The target is a bacterial protein containing an antitoxin SocA-like Panacea domain, and the sequence used may cover only one domain of it.

Target sequence: MQPWYNSRKAAQIAAFFAIREGGRIAVLKAVKLIYLSERRFMNAFDSSMLRDQLVSMEHGPVNSITLNQINGLTDNKDEWSEFVTDREDHCYSIPNSGMNVDRLDELSRAEIQTLEETWTEFGHMDQWQIRDYTHDNCPEWEDPDFSSQPIPYSRVFKFLGKAEPEELEKKIVRERTLDAIFHT

Starting binder, a nanobody of 122 residues: QVQLQESGGGLVQPGGSLRLSCSASGSISSMDAVGWYRQALGKQRELVANILLGGIINYIDSVKGRFTISRDNAKNMVYLQMNSLKPEDTAVYFCNALKFLFLGDDDDYNYWGQGTQVTVSS

Structure prediction before any mutation:
């Protein structure tokens, strides 16, 4: 696991969308909502919630470390399983029906508001509608043909119209370094 | 459909080295994970090393510092360089590639090679 990556926080973001979907959500829908939430947060605050490694895939942009966690490909900890079940039938769920947004204590008020706004705008769409939206409306995404391709944070900030996208990327990198020191 | 073929196994003395190769019949660059597993006689198959989406590499603790996984997407190859081999590394080594699909699709793709024997004996 990357030392700066907060697995518990990522699990809570994933759980938020499962809660809103009624307890169980398709993985493709969830990962697009998470990416669009990061994009919205970056636009509003010049920062990232997870500072994940962003990647262009065939079906649109994705938070790669978070997707690896959803797919059960990492050494998942009790932190992840507290909020998100194992992937089953291309979906994941919250672990019990009593889970609600009030229990998501890794998320700031601004982060919750960003997730709520993302759900309001896109939550009515199915997984393929959201995927098509990201193809059409996330110009930082580049069709990778037959491989995945990194999306630099500066490329996202550039297409969001930020004046100094490379400086904002440097800020993300500095924040990762600090997170790695204090997370250990 | 992707077919995986391992090579490079054999008999080696403790402290020796081997390099395993896995040749894929199709593109592996779009896979969510590629990696190596091993199965010793009478034991369950276990992960040895993998490369995940985003270029993240994982090793089990017993091989850290001794084994190095790499890939060459242009050649559709996955490699495992094994140094400082120990008798407990004796196993059949399998190449694996995974691709997760989405709701409404068929089952996920989970491809395995036939395996290559590695024997470390004094």
């Amino acid at each position: 696991m990357q030392p700066w990556y907060n697995s518990r926080k990522a699990a809570q973001i994933a759980a938020f969308f499962a809660i809103r979907e009624g307890g169980r959500i398709a993985v493709l829908k969830a990962v697009k909502l998470i990416y669009l939430s990061e994009r919205r947060f970056m636009n509003a605050f010049d920062s990232s919630m997870l500072r994940d490694q962003l990647v262009s895939m065939e079906h649109g942009p994705v938070n790669s470390i978070t997707l690896n966690q959803i797919n059960g490909l990492t050494d998942n900890k009790d932190e992840w399983s507290e909020f998100v079940t194992d992937r089953e039938d291309h979906c994941y769920s919250i672990p019990n029906s009593g889970m609600n947004v009030d229990r998501l204590d890794e998320l700031s008020r601004a982060e919750i508001q960003t997730l709520e706004e993302t759900w309001t705008e896109f939550g009515h769409m199915d997984q393929w509608q959201i995927r098509d939206y990201t193809h059409d409306n996330c110009p930082e995404w580049e069709d990778p043909d037959f491989s995945s391709q990194p999306i630099p944070y500066s490329r996202v900030f550039k297409f969001l119209g930020k004046a100094e996208p490379e400086e904002l990327e440097k800020k993300i990198v500095r924040e990762r370094t600090l997170d790695a020191i204090f997370h250990t | 459909q992707v077919q995986l073929q391992e090579s490079g196994g054999g008999l080696v003395q403790p402290g020796g080295s081997l390099r395993l190769s896995c040749s894929a019949s199709g593109s592996i660059s779009s896979m969510d994970a590629v990696g190596w597993y091993r199965q010793a006689l009478g034991k369950q198959r276990e992960l040895v090393a993998n490369i995940l989406l985003g270029g993240i590499i994982n090793y089990i603790d017993s091989v850290k510092g001794r084994f190095t996984i790499s890939r060459d997407n242009a050649k559709n190859m996955v490699y495992l360089q094994m140094n400082s081999l120990k008798p407990e590394d004796t196993a059949v080594y399998f190449c694996n590639a995974l691709k997760f699909l989405f709701l409404g699709d068929d089952d996920d793709y989970n491809y395995w090679g036939q395996g290559t024997q590695v024997t470390v004996s004094s």

Numbering runs sequentially along each chain and follows no antibody scheme. The site spans helices, strands and loops. The nanobody's CDR1 meets the target loop at F146 and S147, and CDR2 lies against a surface that includes target M57, S64, N68 and L73. CDR3 reaches from target N71, R87 and H90 across to L28 and W128.

Nothing here is measured in a laboratory: all structures and outcomes come from computational prediction. Each candidate is compared with the reference, the best design up to that point, and every substitution is in the binder.

The first candidate is F100->K in CDR3, where the phenyl ring rests against target N71, L73 and R87. It is predicted to bind worse than the starting design. Lysine keeps only N71, and the salt bridge from binder D108 to target R87 disappears. A flexible, positively charged chain is probably a poor replacement for a ring beside an arginine.

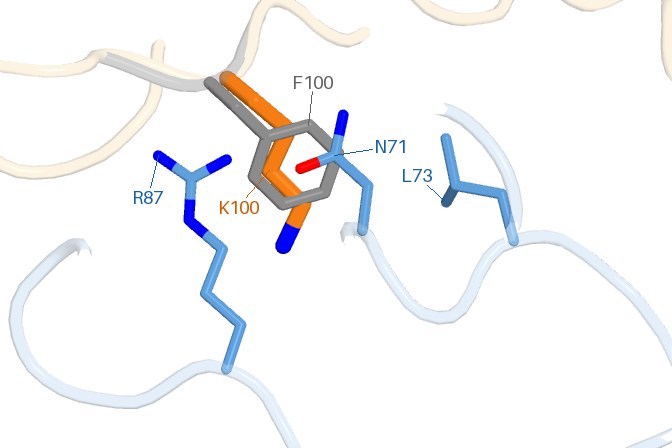
F100->K near target N71, L73 and R87, with the old side chain in gray, the new one in orange and target residues in blue. In every panel, a dashed line is a polar contact in that particular model; the discussion ignores those that don't recur across predictions.

F100->L exchanges the same ring for an aliphatic side chain. The substitution is computed to be unfavorable. Leucine also reaches only N71, and binder F102 slips off target W128. Hydrophobicity alone seems insufficient without the ring's breadth.

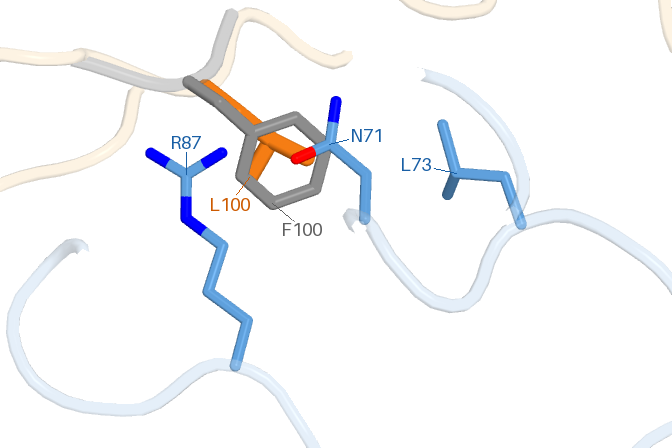
F100->L with target N71, L73 and R87.

F100->W + L103->H alters that ring along with a CDR3 leucine that lies against target A26 and C91 and makes a backbone hydrogen bond to Q127. This candidate is predicted to bind much worse. Tryptophan retains all three partners and adds a hydrogen bond to the N71 backbone, whereas histidine trades the leucine's contacts for target H90 and W128. That points toward position 103, although neither substitution is tested alone.

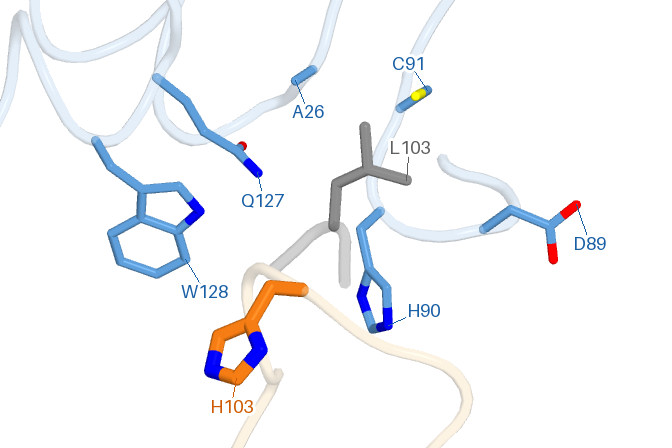
L103->H among target A26, H90, C91, Q127 and W128.

In S29->A + N58->Q, the CDR1 serine touches target F146 and S147 and hydrogen-bonds to the F146 backbone, while the CDR2 asparagine only grazes target M1. The pair is predicted to be advantageous and becomes the reference. Alanine keeps just S147, but glutamine hydrogen-bonds to the backbone of target L73, and binder D106 gains a backbone bond to target H90. Glutamine's extra reach may help, though the credit cannot be divided.

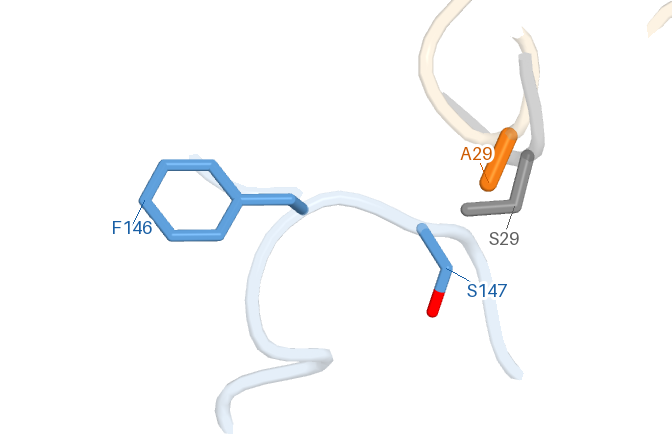
S29->A beside target F146 and S147.

F100->L is next applied to this reference, where the ring still covers target N71, L73 and R87. The candidate is predicted to bind worse. Leucine holds N71 and R87 but misses L73. Binder F102 also leaves target W128, and binder L103 leaves A26 and Q127, suggesting that the ring helps position the rest of CDR3.

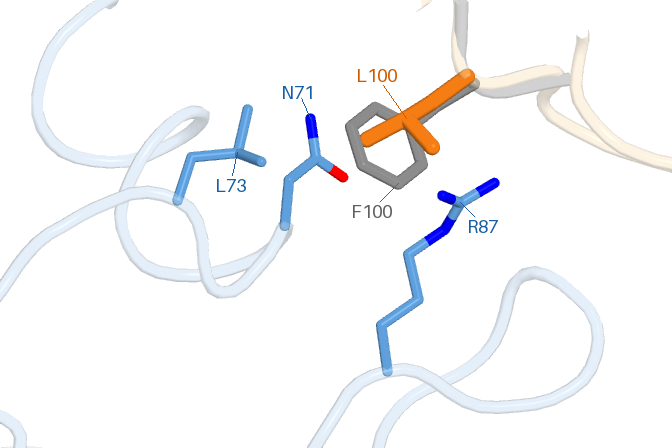
F100->L in the updated reference, with target N71, L73 and R87.

D106->E lengthens a CDR3 residue whose backbone bonds to target H90. The computed effect is unfavorable. That bond survives, but binder L103 moves from target A26 and Q127 to W128, so the cost may lie in a shift of the loop.

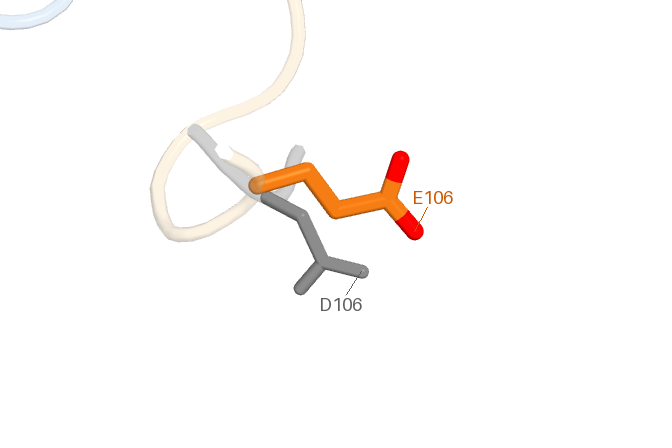
D106->E, with no target residue near enough to be drawn.

L101->E introduces a charge at a CDR3 position that binds target R87 and H90 through its backbone. It is predicted to be damaging. Both bonds persist, yet no salt bridge to R87 forms, and binder F102 and L103 lose their contacts with target W128, A26 and Q127. The carboxylate may unsettle the loop while gaining nothing in return.

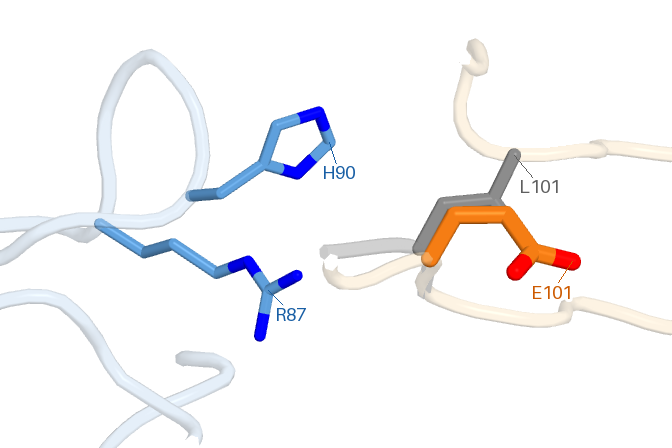
L101->E next to target R87 and H90.

F100->L + D105->L replaces the ring on target N71, L73 and R87 together with a CDR3 aspartate that brushes target H90. Predicted binding is much worse. L100 keeps only N71, and L105 finds no stable partner. The drop exceeds that of F100->L alone, so position 105 probably adds a cost, which its sparse contacts do not explain.

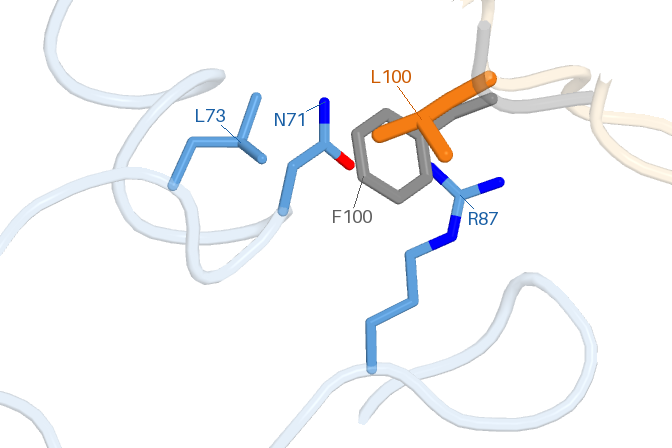
F100->L, from the double substitution, with target N71, L73 and R87.

S30->G + F102->L combines a CDR1 residue bonded backbone to backbone with target F146 and a CDR3 ring set against target L28, H59 and W128. The combination is computed to be unfavorable. Glycine preserves the bond, while leucine touches V27 and L28 and loses H59 and W128. Lost aromatic packing is the likelier cause, though glycine's flexibility could contribute.

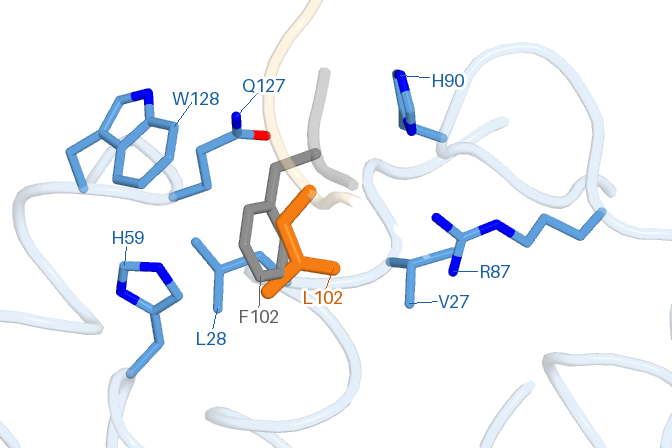
F102->L amid target V27, L28, H59 and W128.

F100->N + D106->T puts small polar residues in place of the ring on target N71, L73 and R87 and the aspartate bonded to target H90. The pair is predicted to be severely damaging. Asparagine meets only N71, and threonine loses the bond to H90. The binder also lets go of target A26, Q127 and W128, consistent with a loop loosened at two points.

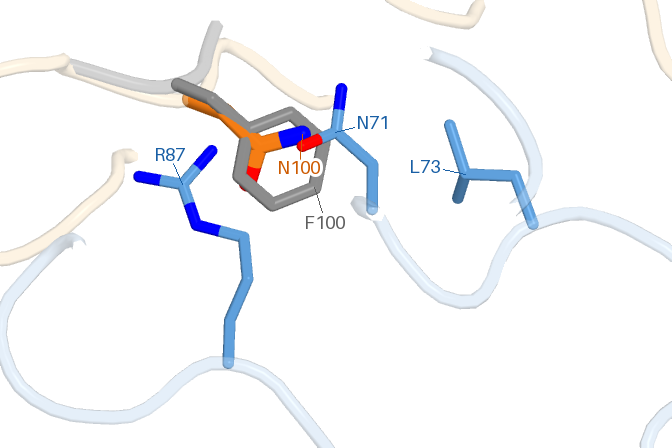
F100->N with target N71, L73 and R87.

L101->G + D106->E changes two residues that use their backbones, the first bonding to target R87 and H90 and the second to H90. This is predicted to be tolerated, with no clear gain, so the reference stays. Glycine keeps both bonds, glutamate hardly reaches H90, and binder D105 now meets target W128. Since D106->E alone is unfavorable, glycine may give the loop freedom to accommodate it.

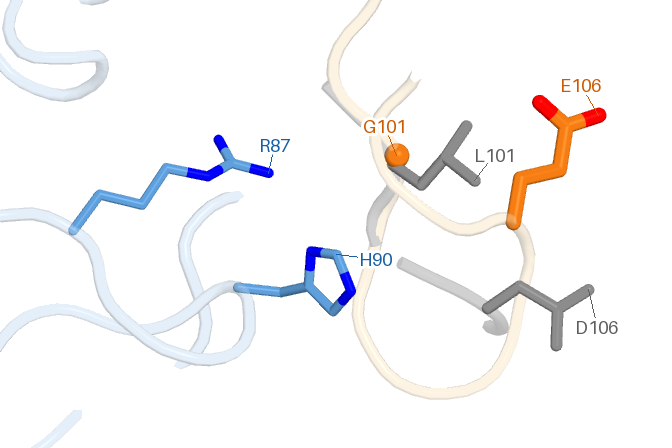
L101->G + D106->E with target R87 and H90.

L101->T places a small, branched polar side chain on the backbone that bonds to target R87 and H90. Predicted binding is essentially unchanged, and the substitution is not kept. The contacts are the same too. The main chain appears to do the work here, although the glutamate result shows that the side chain is not an entirely free choice.

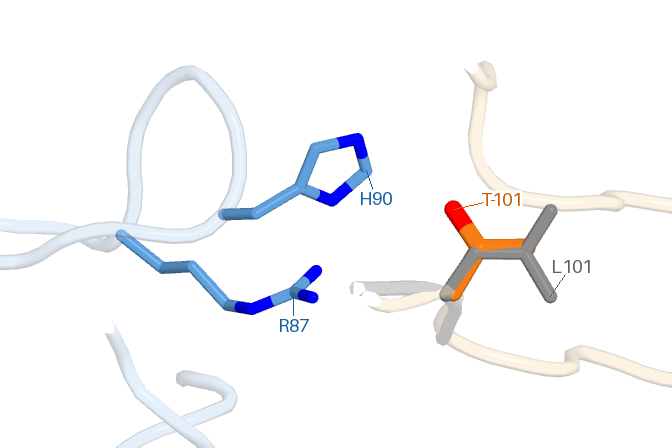
L101->T beside target R87 and H90.

L53->Q + L103->Y replaces two leucines. The CDR2 one nestles against target V55, M57, S64 and L67 with a backbone bond to N68, and the CDR3 one contacts target A26, C91 and Q127. The candidate is predicted to bind worse. Glutamine keeps M57 and N68 and adds a hydrogen bond to S148, but sheds the other packing. Tyrosine shifts to H90 and W128, as histidine did. Either loss of nonpolar contact could be responsible.

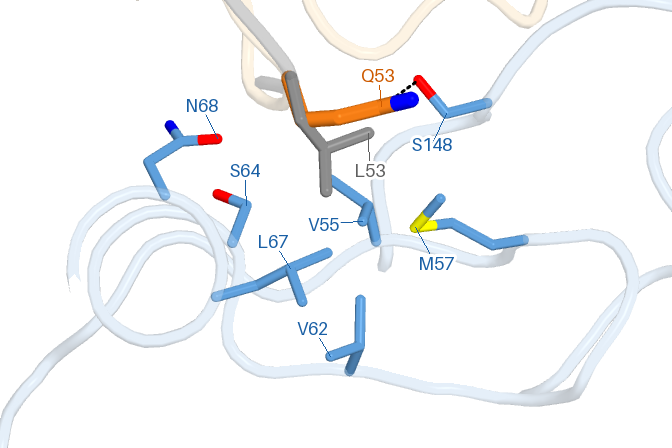
L53->Q near target V55, M57, S64, L67, N68 and S148.

G54->D adds a side chain at a CDR2 position that only skims target Q53, V55 and S64. The substitution is computed to be favorable and is carried into the reference. Aspartate hydrogen-bonds to target Q53, S64 and N68, while neighboring binder L53 moves from target L67 and N68 toward S147 and S148. A short carboxylate seems well matched to this cluster of hydrogen-bond donors.

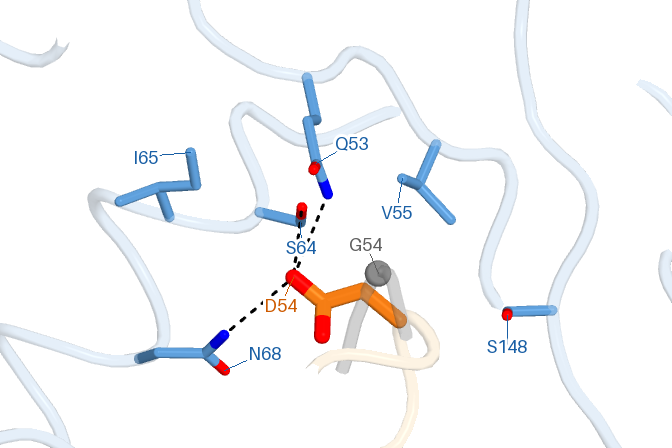
G54->D with target Q53, V55, S64 and N68.

L52->S + L103->N makes two leucines polar, one in CDR2 lying on target N68 and L73, the other on target A26 with its backbone bonded to Q127. The result is predicted to be strongly damaging. Serine hydrogen-bonds to N68 but abandons L73, and asparagine leaves A26 and Q127 for a backbone bond to H90. The new polar bonds apparently fail to repay the lost packing.

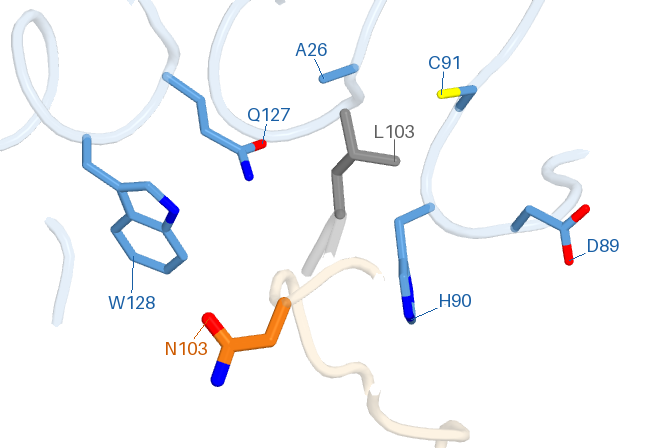
L103->N among target A26, H90, C91, Q127 and W128.

D54->E + L98->G lengthens the aspartate bonded to target Q53, S64 and N68 and strips a CDR3 leucine that makes only faint contact with target L73. The candidate is predicted to bind far worse. No reliable pose emerges, so contacts cannot explain the result. Glutamate might overshoot the polar cluster, or glycine might destabilize the base of CDR3.

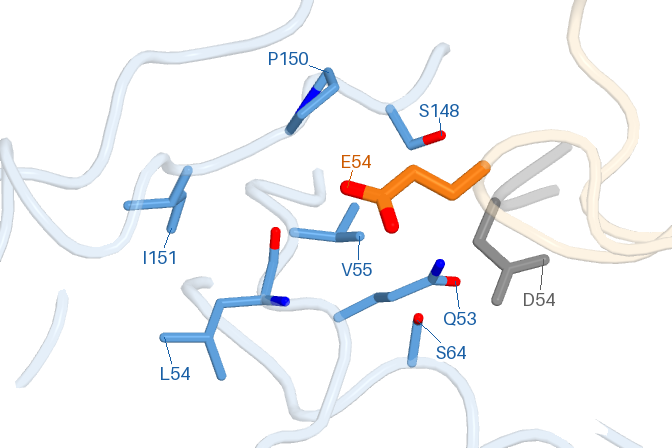
D54->E near target Q53, V55, S64 and S148.

K99->R + D106->M changes a CDR3 lysine that scarcely meets target E58 and the aspartate whose backbone bonds to target H90. The pair is computed to be highly unfavorable. Arginine forms a salt bridge with E58 and methionine keeps the backbone bond, while binder D108 loses a hydrogen bond to H90. These modest changes do not account for so large a drop.

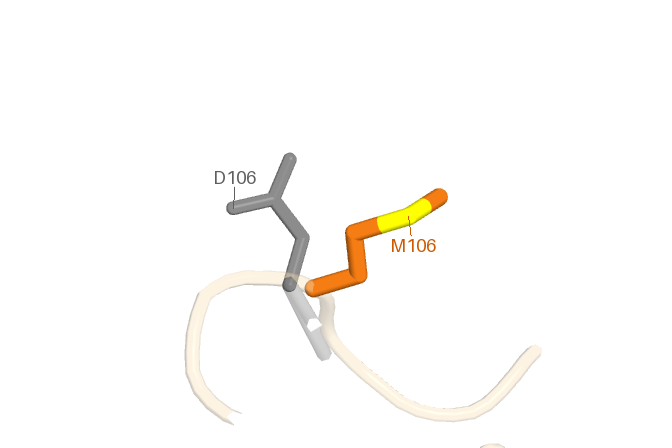
D106->M, with no target residue close enough to appear.

The best design overall carries S29->A, N58->Q and G54->D. It is predicted to bind better than the starting nanobody, and its interface is modelled with confidence.

Final sequence: QVQLQESGGGLVQPGGSLRLSCSASGSIASMDAVGWYRQALGKQRELVANILLDGIIQYIDSVKGRFTISRDNAKNMVYLQMNSLKPEDTAVYFCNALKFLFLGDDDDYNYWGQGTQVTVSS

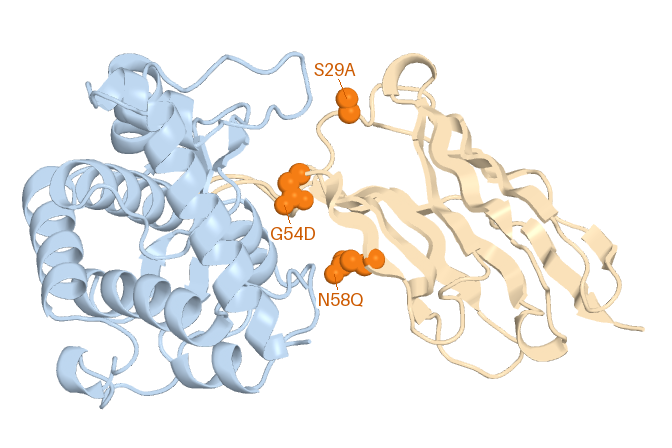
The final complex, with the target in pale blue, the binder in pale orange and the side chains that differ from the start as orange spheres.

For this target, the predictions favor a hydrophobic CDR3 held in place by backbone hydrogen bonds. The clearest case is phenylalanine at binder position 100, spanning target N71, L73 and R87. They also support keeping F102 against target L28, H59 and W128, L103 against target A26, and the CDR2 leucines 52 and 53, although these are changed only in pairs. Binder position 101 bonds to target R87 and H90 through its backbone and accepts threonine as well as leucine, with D106 and D108 securing the same region.

In CDR2, the predictions favor aspartate at 54 for target Q53, S64 and N68. Glutamine at 58, which reaches the target L73 backbone, is favored together with alanine at 29. They argue against lysine or leucine at 100, glutamate at 101, glutamate at 106 on its own, and trading the packed leucines for polar residues. A new hydrogen bond or salt bridge does not by itself assure better predicted binding, especially when existing packing is given up.